User: The target is curli production assembly/transport component CsgE from an Acidobacteriota bacterium.

Target sequence: MHRQLLVTLTTIVILVAANPTTAAQNSKRDNLKGIGPLDLIIEDLQPDLERGQLTRAMLQTVVEDRLHQSDIALSKTADPYIYLNVNSFAINEDLYAYSIDLQVNASVTLAETGQVTVATIWSVAALGRVSSTRLPTIINDVINQVDKLANDYVAVNPIQP

Starting minibinder: MKVTLTVTKTEDYYSIKFSNMSPSGRKLYDELKDKAIEFFKSDDPEKPLLEFLKEKYGYELEE

This is the structural model for those sequences.
């Protein structure tokens, strides 16, 4: 007997009172134009995820494969970097909460002082819950996030013959 | 400024995705992350999520 998959998508749009002060809040795709190659930094996972068969090595492989499929160059010596942090917290014996934070960080020069610092120039995130027996499925959300990065990157860094 | 959340519910997981992390979106993500265990204990996490958003930001749900 085939089990039916039920997928519900709900989009919530929140209008937040504008704080127009300022800084162009462009953690949008345009900030990725001309950026590359990128280093890849993946934070260590909590031991509970590793015991549940979701490992940092699996994340590394999946992220590298998805980025490579979009011809996004990775280099350990690059200054700008992709930062991935997957955290988890037990809710109870049966459920885990998790967070996924995916950022691109780059050196920027502050206009007022001329100082060089590191800033997040692009980011997405997810919060979720998952059964304690299904921890590896968190990787599906990671893939979704990495694909968003790849799509945004390619949109502003098209491959030219 | 708009902040867009996409909620995905499957048999395996319940996920809240934050696209285009403006400063307002980052702030909302941080606030929801601090309360994630509370929300996800509920049999229907969407209910406490919507109550929090209405109370904090005064919005109506659009479906």
């Amino acid at each position: 007997m085939h089990r039916q998959l039920l997928v519900t998508l709900t989009t919530i749009v929140i209008l937040v009172a504008a704080n127009p002060t300022t800084a162009a809040q462009n953690s949008k795709r345009d900030n990725l134009k001309g950026i590359g190659p990128l280093d890849l930094i993946i934070e260590d996972l909590q031991p509970d995820l590793e015991r549940g068969q979701l490992t940092r090595a699996m994340l590394q492989t999946v992220v590298e494969d998805r980025l490579h499929q979009s011809d996004i160059a990775l280099s350990k010596t690059a200054d700008p970097y992709i930062y991935l942090n997957v955290n988890s917290f037990a809710i109870n014996e049966d459920l885990y909460a998790y967070s996924i934070d995916l950022q691109v960080n780059a050196s920027v020069t502050l206009a007022e002082t001329g100082q060089v610092t590191v800033a997040t120039i692009w980011s997405v995130a997810a919060l979720g819950r998952v059964s304690s027996t299904r921890l590896p499925t968190i990787i599906n959300d990671v893939i979704n996030q990495v694909d968003k990065l790849a799509n945004d990157y390619v949109a502003v860094n098209p491959i030219q013959p | 400024m708009k902040v867009t959340l996409t909620v995905t519910k499957t048999e395996d997981y319940y996920s809240i995705k934050f696209s285009n992390m403006s400063p307002s979106g980052r702030k909302l993500y941080d606030e929801l992350k601090d309360k994630a265990i509370e929300f996800f204990k509920s049999d229907d996490p969407e209910k406490p999520l919507l109550e929090f958003l209405k109370e904090k930001y005064g919005y109506e749900l659009e479906e």

Advisor: All structures here are computed, and the effect of each mutation is inferred from a model's assessment of the interface rather than measured.

User: What does K17->F do in the binder's second strand?

Advisor: It gives a predicted gain and becomes the working design. The lysine forms a salt bridge with target D141 and rests against N144, whereas phenylalanine lies against target V124, Q145 and K148. A ring covering valine and the hydrocarbon portions of those polar side chains seems to be worth more than the exposed charge pair.

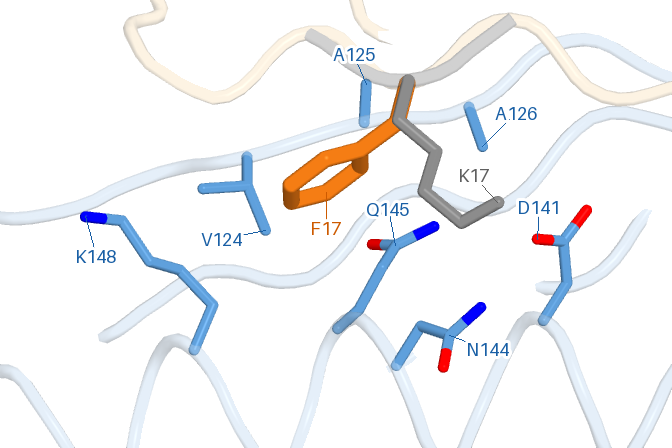
K17->F near target V124, D141, Q145 and K148, with the old side chain gray, the new one orange and target residues blue. These views use one predicted model apiece and draw its polar contacts as dashes; some don't hold up in repeat predictions, and the text doesn't count them.

User: What about T4->V, M21->V and L28->I together?

Advisor: Predicted binding is reduced, so none is kept. Binder M21, in a loop, spans target S123, V124 and A125, but the shorter valine no longer reaches A125. Binder position 4 only grazes the target either way, and I28 in the first helix moves closer to target I14. Lost reach at 21 is a plausible cause, though it is not tested alone.

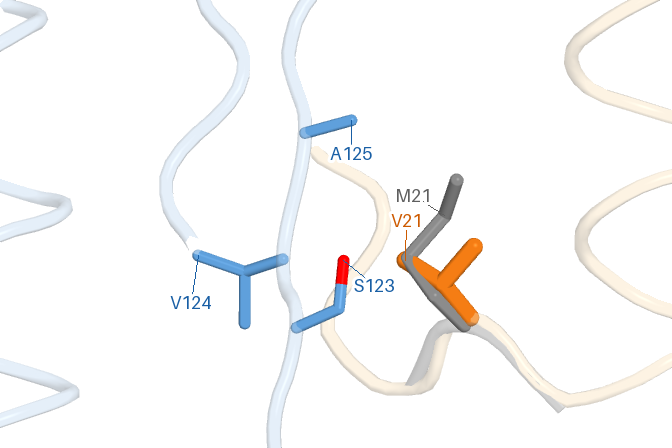
M21->V beside target S123, V124 and A125.

User: How do V3->I, T4->E and G58->E fare?

Advisor: The combination is computed to be favorable, and all three enter the working design. In the binder's first strand, I3 retains the backbone hydrogen bonding to target I14 and adds contact with V16, while E4 settles against target T11. Binder E58, replacing a glycine with no stable contact, pairs its backbone with target L15. Binder E60 and E62 then pair with target V13 and T11, so the third strand also holds this segment. That extra pairing may explain the gain, but no single mutation can take the credit.

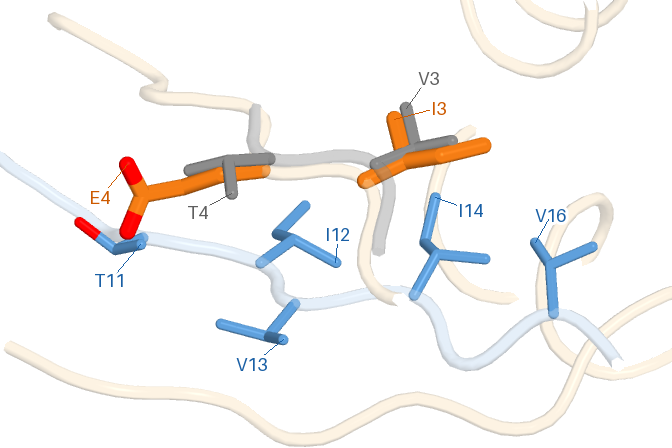
V3->I and T4->E along target T11 to I14 and V16.

User: And K2->L, E11->G and Y14->F?

Advisor: Predicted binding is unchanged, and the working design stays as it is. Binder position 2 touches target V13 and L15 as either lysine or leucine, and loop position 11 makes only glancing contact. Binder F14 keeps the backbone pairing with target R129, which needs no tyrosine hydroxyl. Binder D12 loses its salt bridge to target R134 at no evident net cost.

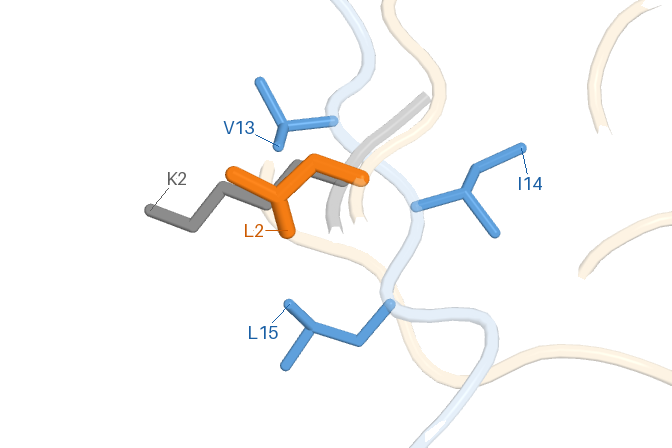
K2->L next to target V13, I14 and L15.

User: What happens with K41->R in the first helix?

Advisor: It is predicted to be tolerated, with no advantage, and is not adopted. Both residues are long and positively charged, and both lean on target I91, which offers arginine's charged tip nothing extra.

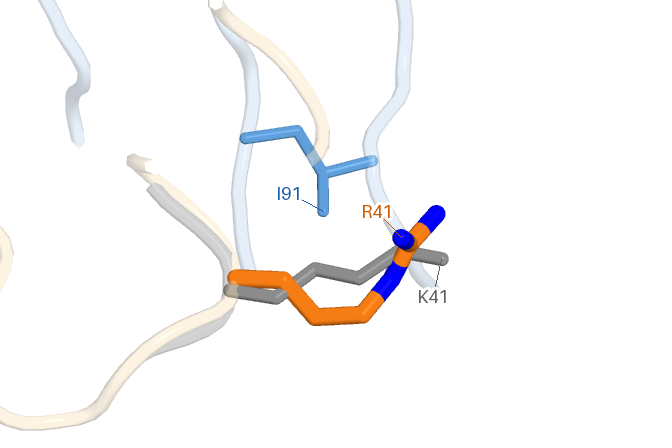
K41->R beside target I91.

User: How about L5->F in the first strand?

Advisor: This variant is less likely to bind, by the model, so leucine stays. Phenylalanine preserves the backbone pairing with target I12 and touches that side chain as well as I14. Elsewhere, however, binder F18 loses contact with target L127, and binder E58 no longer rests on target L15. The bulkier ring may disturb the surrounding packing.

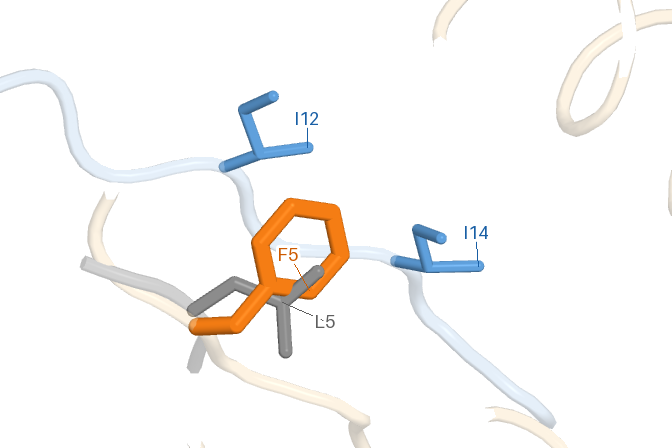
L5->F with target I12 and I14.

User: What comes of Y13->D, N20->D and A36->M?

Advisor: Predicted binding is improved, and the working design takes all three. Binder Y13 lies against target V130 and N140. Aspartate stays on V130 while adding a hydrogen bond to the S131 backbone and a salt bridge to R134, and neighboring binder D12 switches from target R134 to R129. In the first helix, A36 has no lasting contact, but methionine reaches target F89, A97, Y98 and L127. Binder position 20 remains peripheral. Matching the arginines with acids and filling a hydrophobic patch could both help, though their shares are unknown.

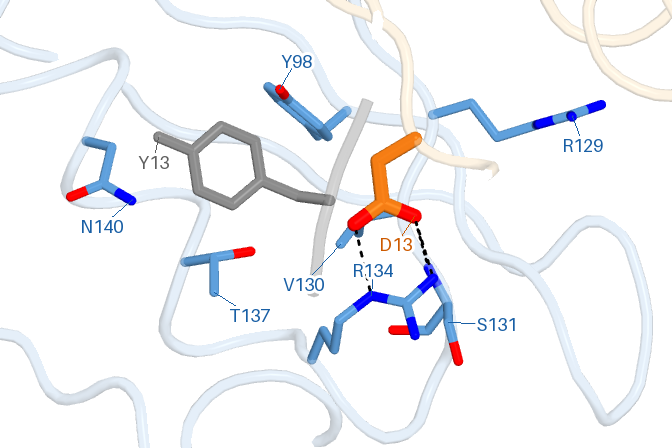
Y13->D among target R129, V130, S131, R134 and N140.

User: What is the effect of V7->S, T10->M and L53->W?

Advisor: They bring a large predicted loss and are discarded. Binder V7, in the first strand, now pairs with target I12 and rests against its side chain, and serine loses both interactions. L53 in the binder's second helix contacts target I14 and V16, whereas tryptophan finds no stable contact. Binder position 10 touches target V7 either way. The damage probably comes from loosening the hold on the target's hydrophobic strand, through position 7, 53 or both.

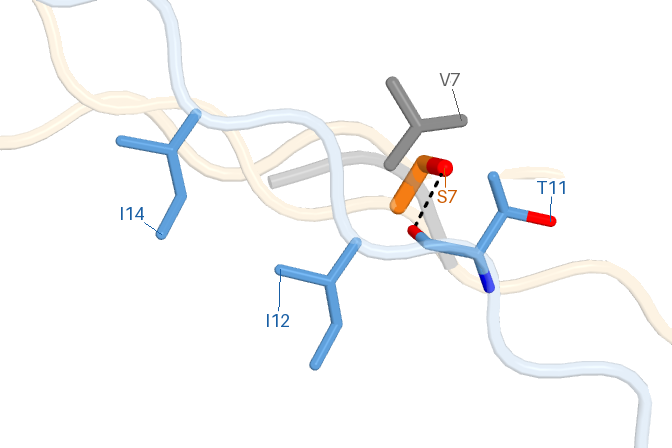
V7->S near target T11, I12 and I14.

User: And E60->S in the third strand?

Advisor: The model sees no real change, so E60 remains. This position now hydrogen bonds to target L15 through its backbone, which serine can do equally well.

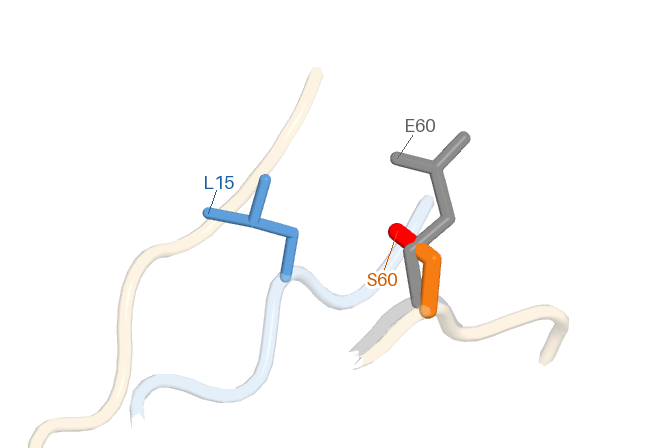
E60->S alongside target L15.

User: What does F18->D do in the second strand?

Advisor: It is predicted to be severely damaging and is dropped. Backbone pairing with target A125 survives, but the ring's packing against A125 and L127 disappears, and binder M21 loses contact with target S123. Aspartate puts a charge beside nonpolar side chains, where shedding water is costly. As the only mutation here, it suggests that strand pairing needs hydrophobic support at this spot.

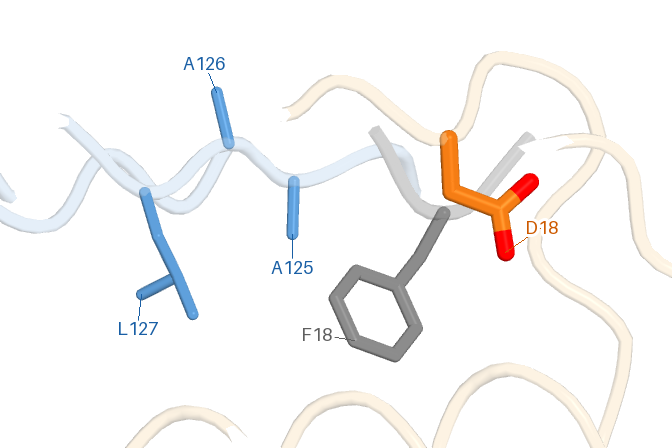
F18->D by target A125, A126 and L127.

User: How do D20->N, F40->Y and L53->I turn out?

Advisor: Predicted binding is sharply reduced, leaving the working design unaltered. Binder Y40, in the first helix, keeps phenylalanine's contacts with target L127, G128 and R129 and adds a hydrogen bond to the L127 backbone. Binder I53 touches target I12 and I14 in place of I14 and V16, and position 20 stays marginal. Binder D12 loses its salt bridge to target R129. These changes do not clearly account for so large a drop.

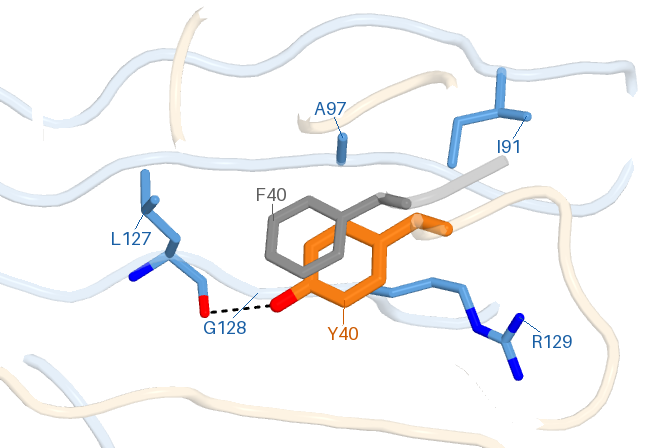
F40->Y with target I91, A97, L127, G128 and R129.

User: What about M1->D, E4->K and Y14->F?

Advisor: The set is computed to be neutral and is not carried forward. Binder position 1 still pairs with target A18 through its backbone, and position 4 touches target V13 and L15 with either charge. F14 keeps its backbone pairing with target R129 but loses the side-chain contact. The binder's D12 salt bridge to target R129 and its S15 hydrogen bond to target D141 also vanish, so neither looks essential.

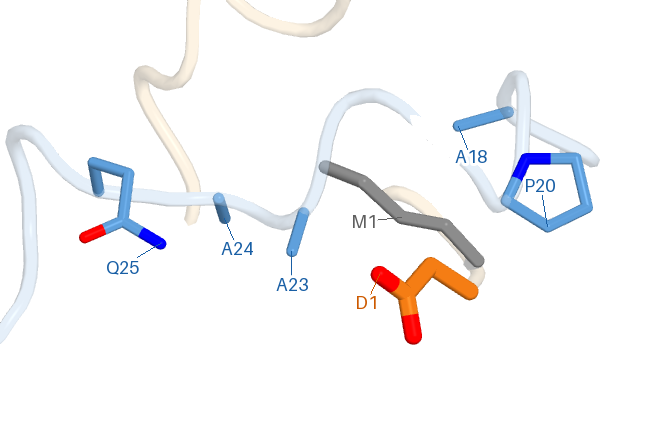
M1->D near target A18, P20, A23, A24 and Q25.

User: And E62->Q in the third strand?

Advisor: Predicted binding holds level, and the working design keeps E62. Glutamine maintains the backbone pairing with target V13 and the contact with L15, though it no longer rests on the V13 side chain. The negative charge appears unimportant here.

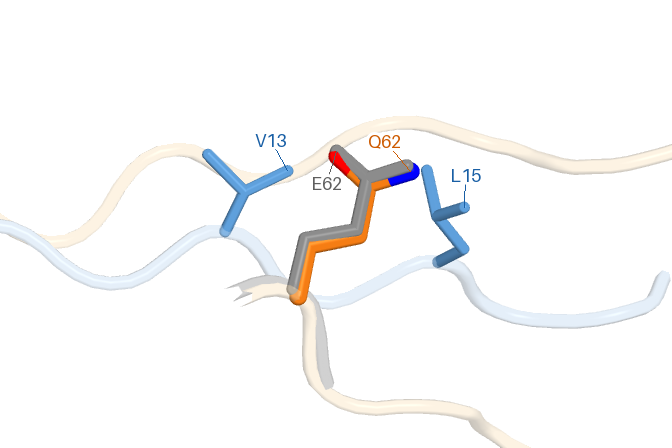
E62->Q beside target V13 and L15.

User: What follows from L5->R, M21->K and L28->F?

Advisor: The variant is much less likely to bind, by the model, and is set aside. The binder shifts on the target. Its L5 currently pairs with target I14 and contacts V16, but arginine gives up both and merely brushes target N144. Binder K21 gains a salt bridge to target D101 while losing S123, and F28 contacts target L127 where leucine touches V16. A large charged residue at 5 may disrupt the hydrophobic strand packing, although the other mutations could contribute.

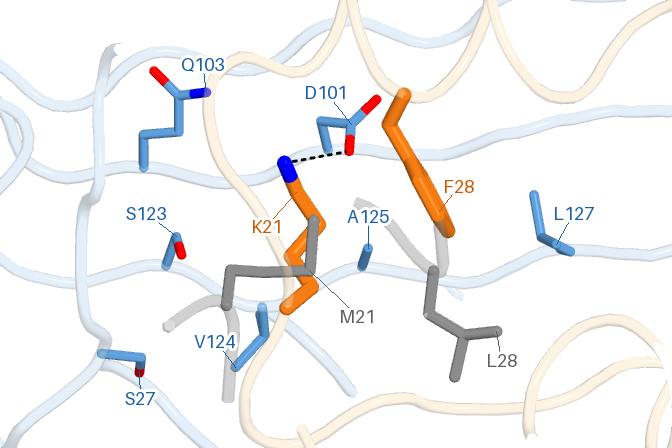
M21->K and L28->F around target D101, S123, V124, A125 and L127.

User: How about S22->Q, Y57->L and E62->M?

Advisor: These are computed to be strongly unfavorable, and none is retained. In the binder's loops, S22 rests on target Q25 and Y57 on target V16, but their replacements make only faint contacts. Binder M62 loses the pairing with target V13 and the contact with L15, and binder Y59 lets go of target I14. The third strand seems to loosen, though the responsible mutation is unclear.

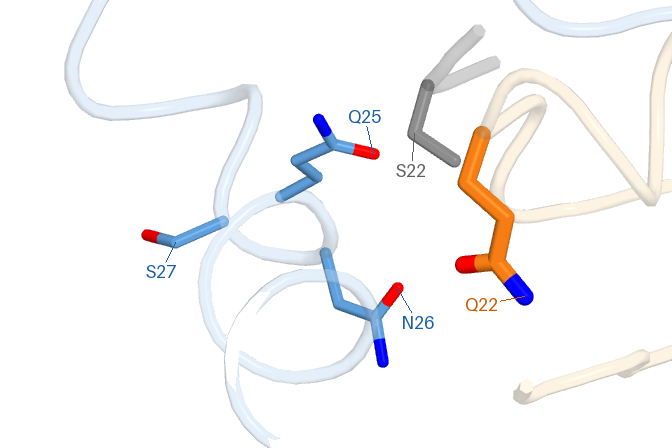
S22->Q near target Q25, N26 and S27.

User: What do D13->H, F18->W and M36->D do?

Advisor: They produce a predicted loss and are not kept. Binder H13 trades aspartate's links to target S131 and R134 for contact with Y98 and a hydrogen bond to T137. Binder W18 preserves the contacts with target A125 and L127. Binder D36 touches only target F89, abandoning A97, Y98 and L127. The missing salt bridge and a charge on the hydrophobic patch are both reasonable suspects.

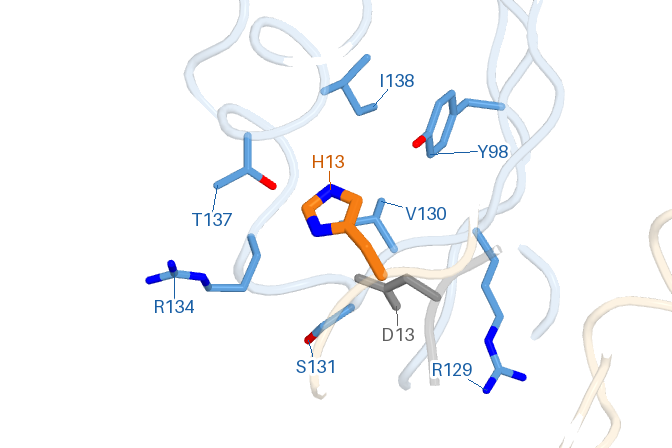
D13->H among target Y98, V130, S131, R134 and T137.

User: Which design is best overall, and what does this target want?

Advisor: The best carries V3->I, T4->E, Y13->D, K17->F, N20->D, A36->M and G58->E. Its predicted binding is far better than that of the starting design, and the modelled interface is confident.

Final sequence: MKIELTVTKTEDDYSIFFSDMSPSGRKLYDELKDKMIEFFKSDDPEKPLLEFLKEKYEYELEE

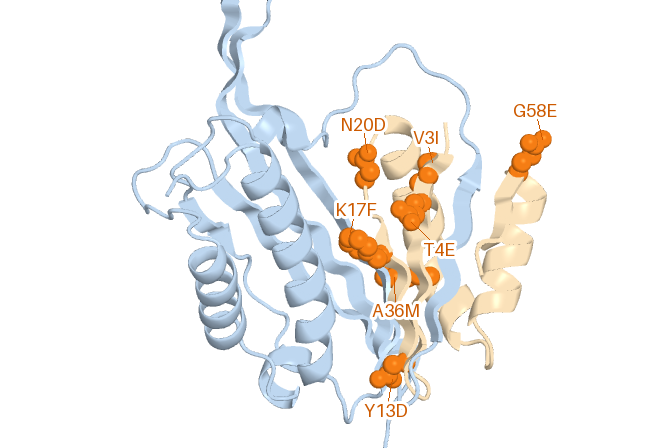
The whole final complex, with the target pale blue, the binder pale orange and side chains that differ from the start as orange spheres.

The predictions favor strand pairing backed by hydrophobic packing at two sites. The binder's first and third strands flank the target segment from T10 to A18, with binder L5, V7, L53 and Y57 against target I12, I14 and V16. The exact register shifts between designs, so it is less certain than the nonpolar character of this site. Leucine is preferred over phenylalanine at binder position 5.

The binder's second strand pairs with target A125 to R129. Here the predictions favor aromatic rings at binder 17, over target V124 and Q145, and at 18, over target A125 and L127. Those two positions have the clearest evidence, from single mutations. Combined mutations also support methionine at binder 21 and 36, and aspartate at 13 facing target R134. Binder positions 41, 60 and 62 accept the polar replacements tested.

The predictions argue against charge at binder 18 and, less directly, at 5 and 36. They also caution against shortening the side chains at 7, 21 and 57 or replacing L53, although those mutations are seen only in combination. An added hydrogen bond or salt bridge does not reliably compensate when hydrophobic packing suffers.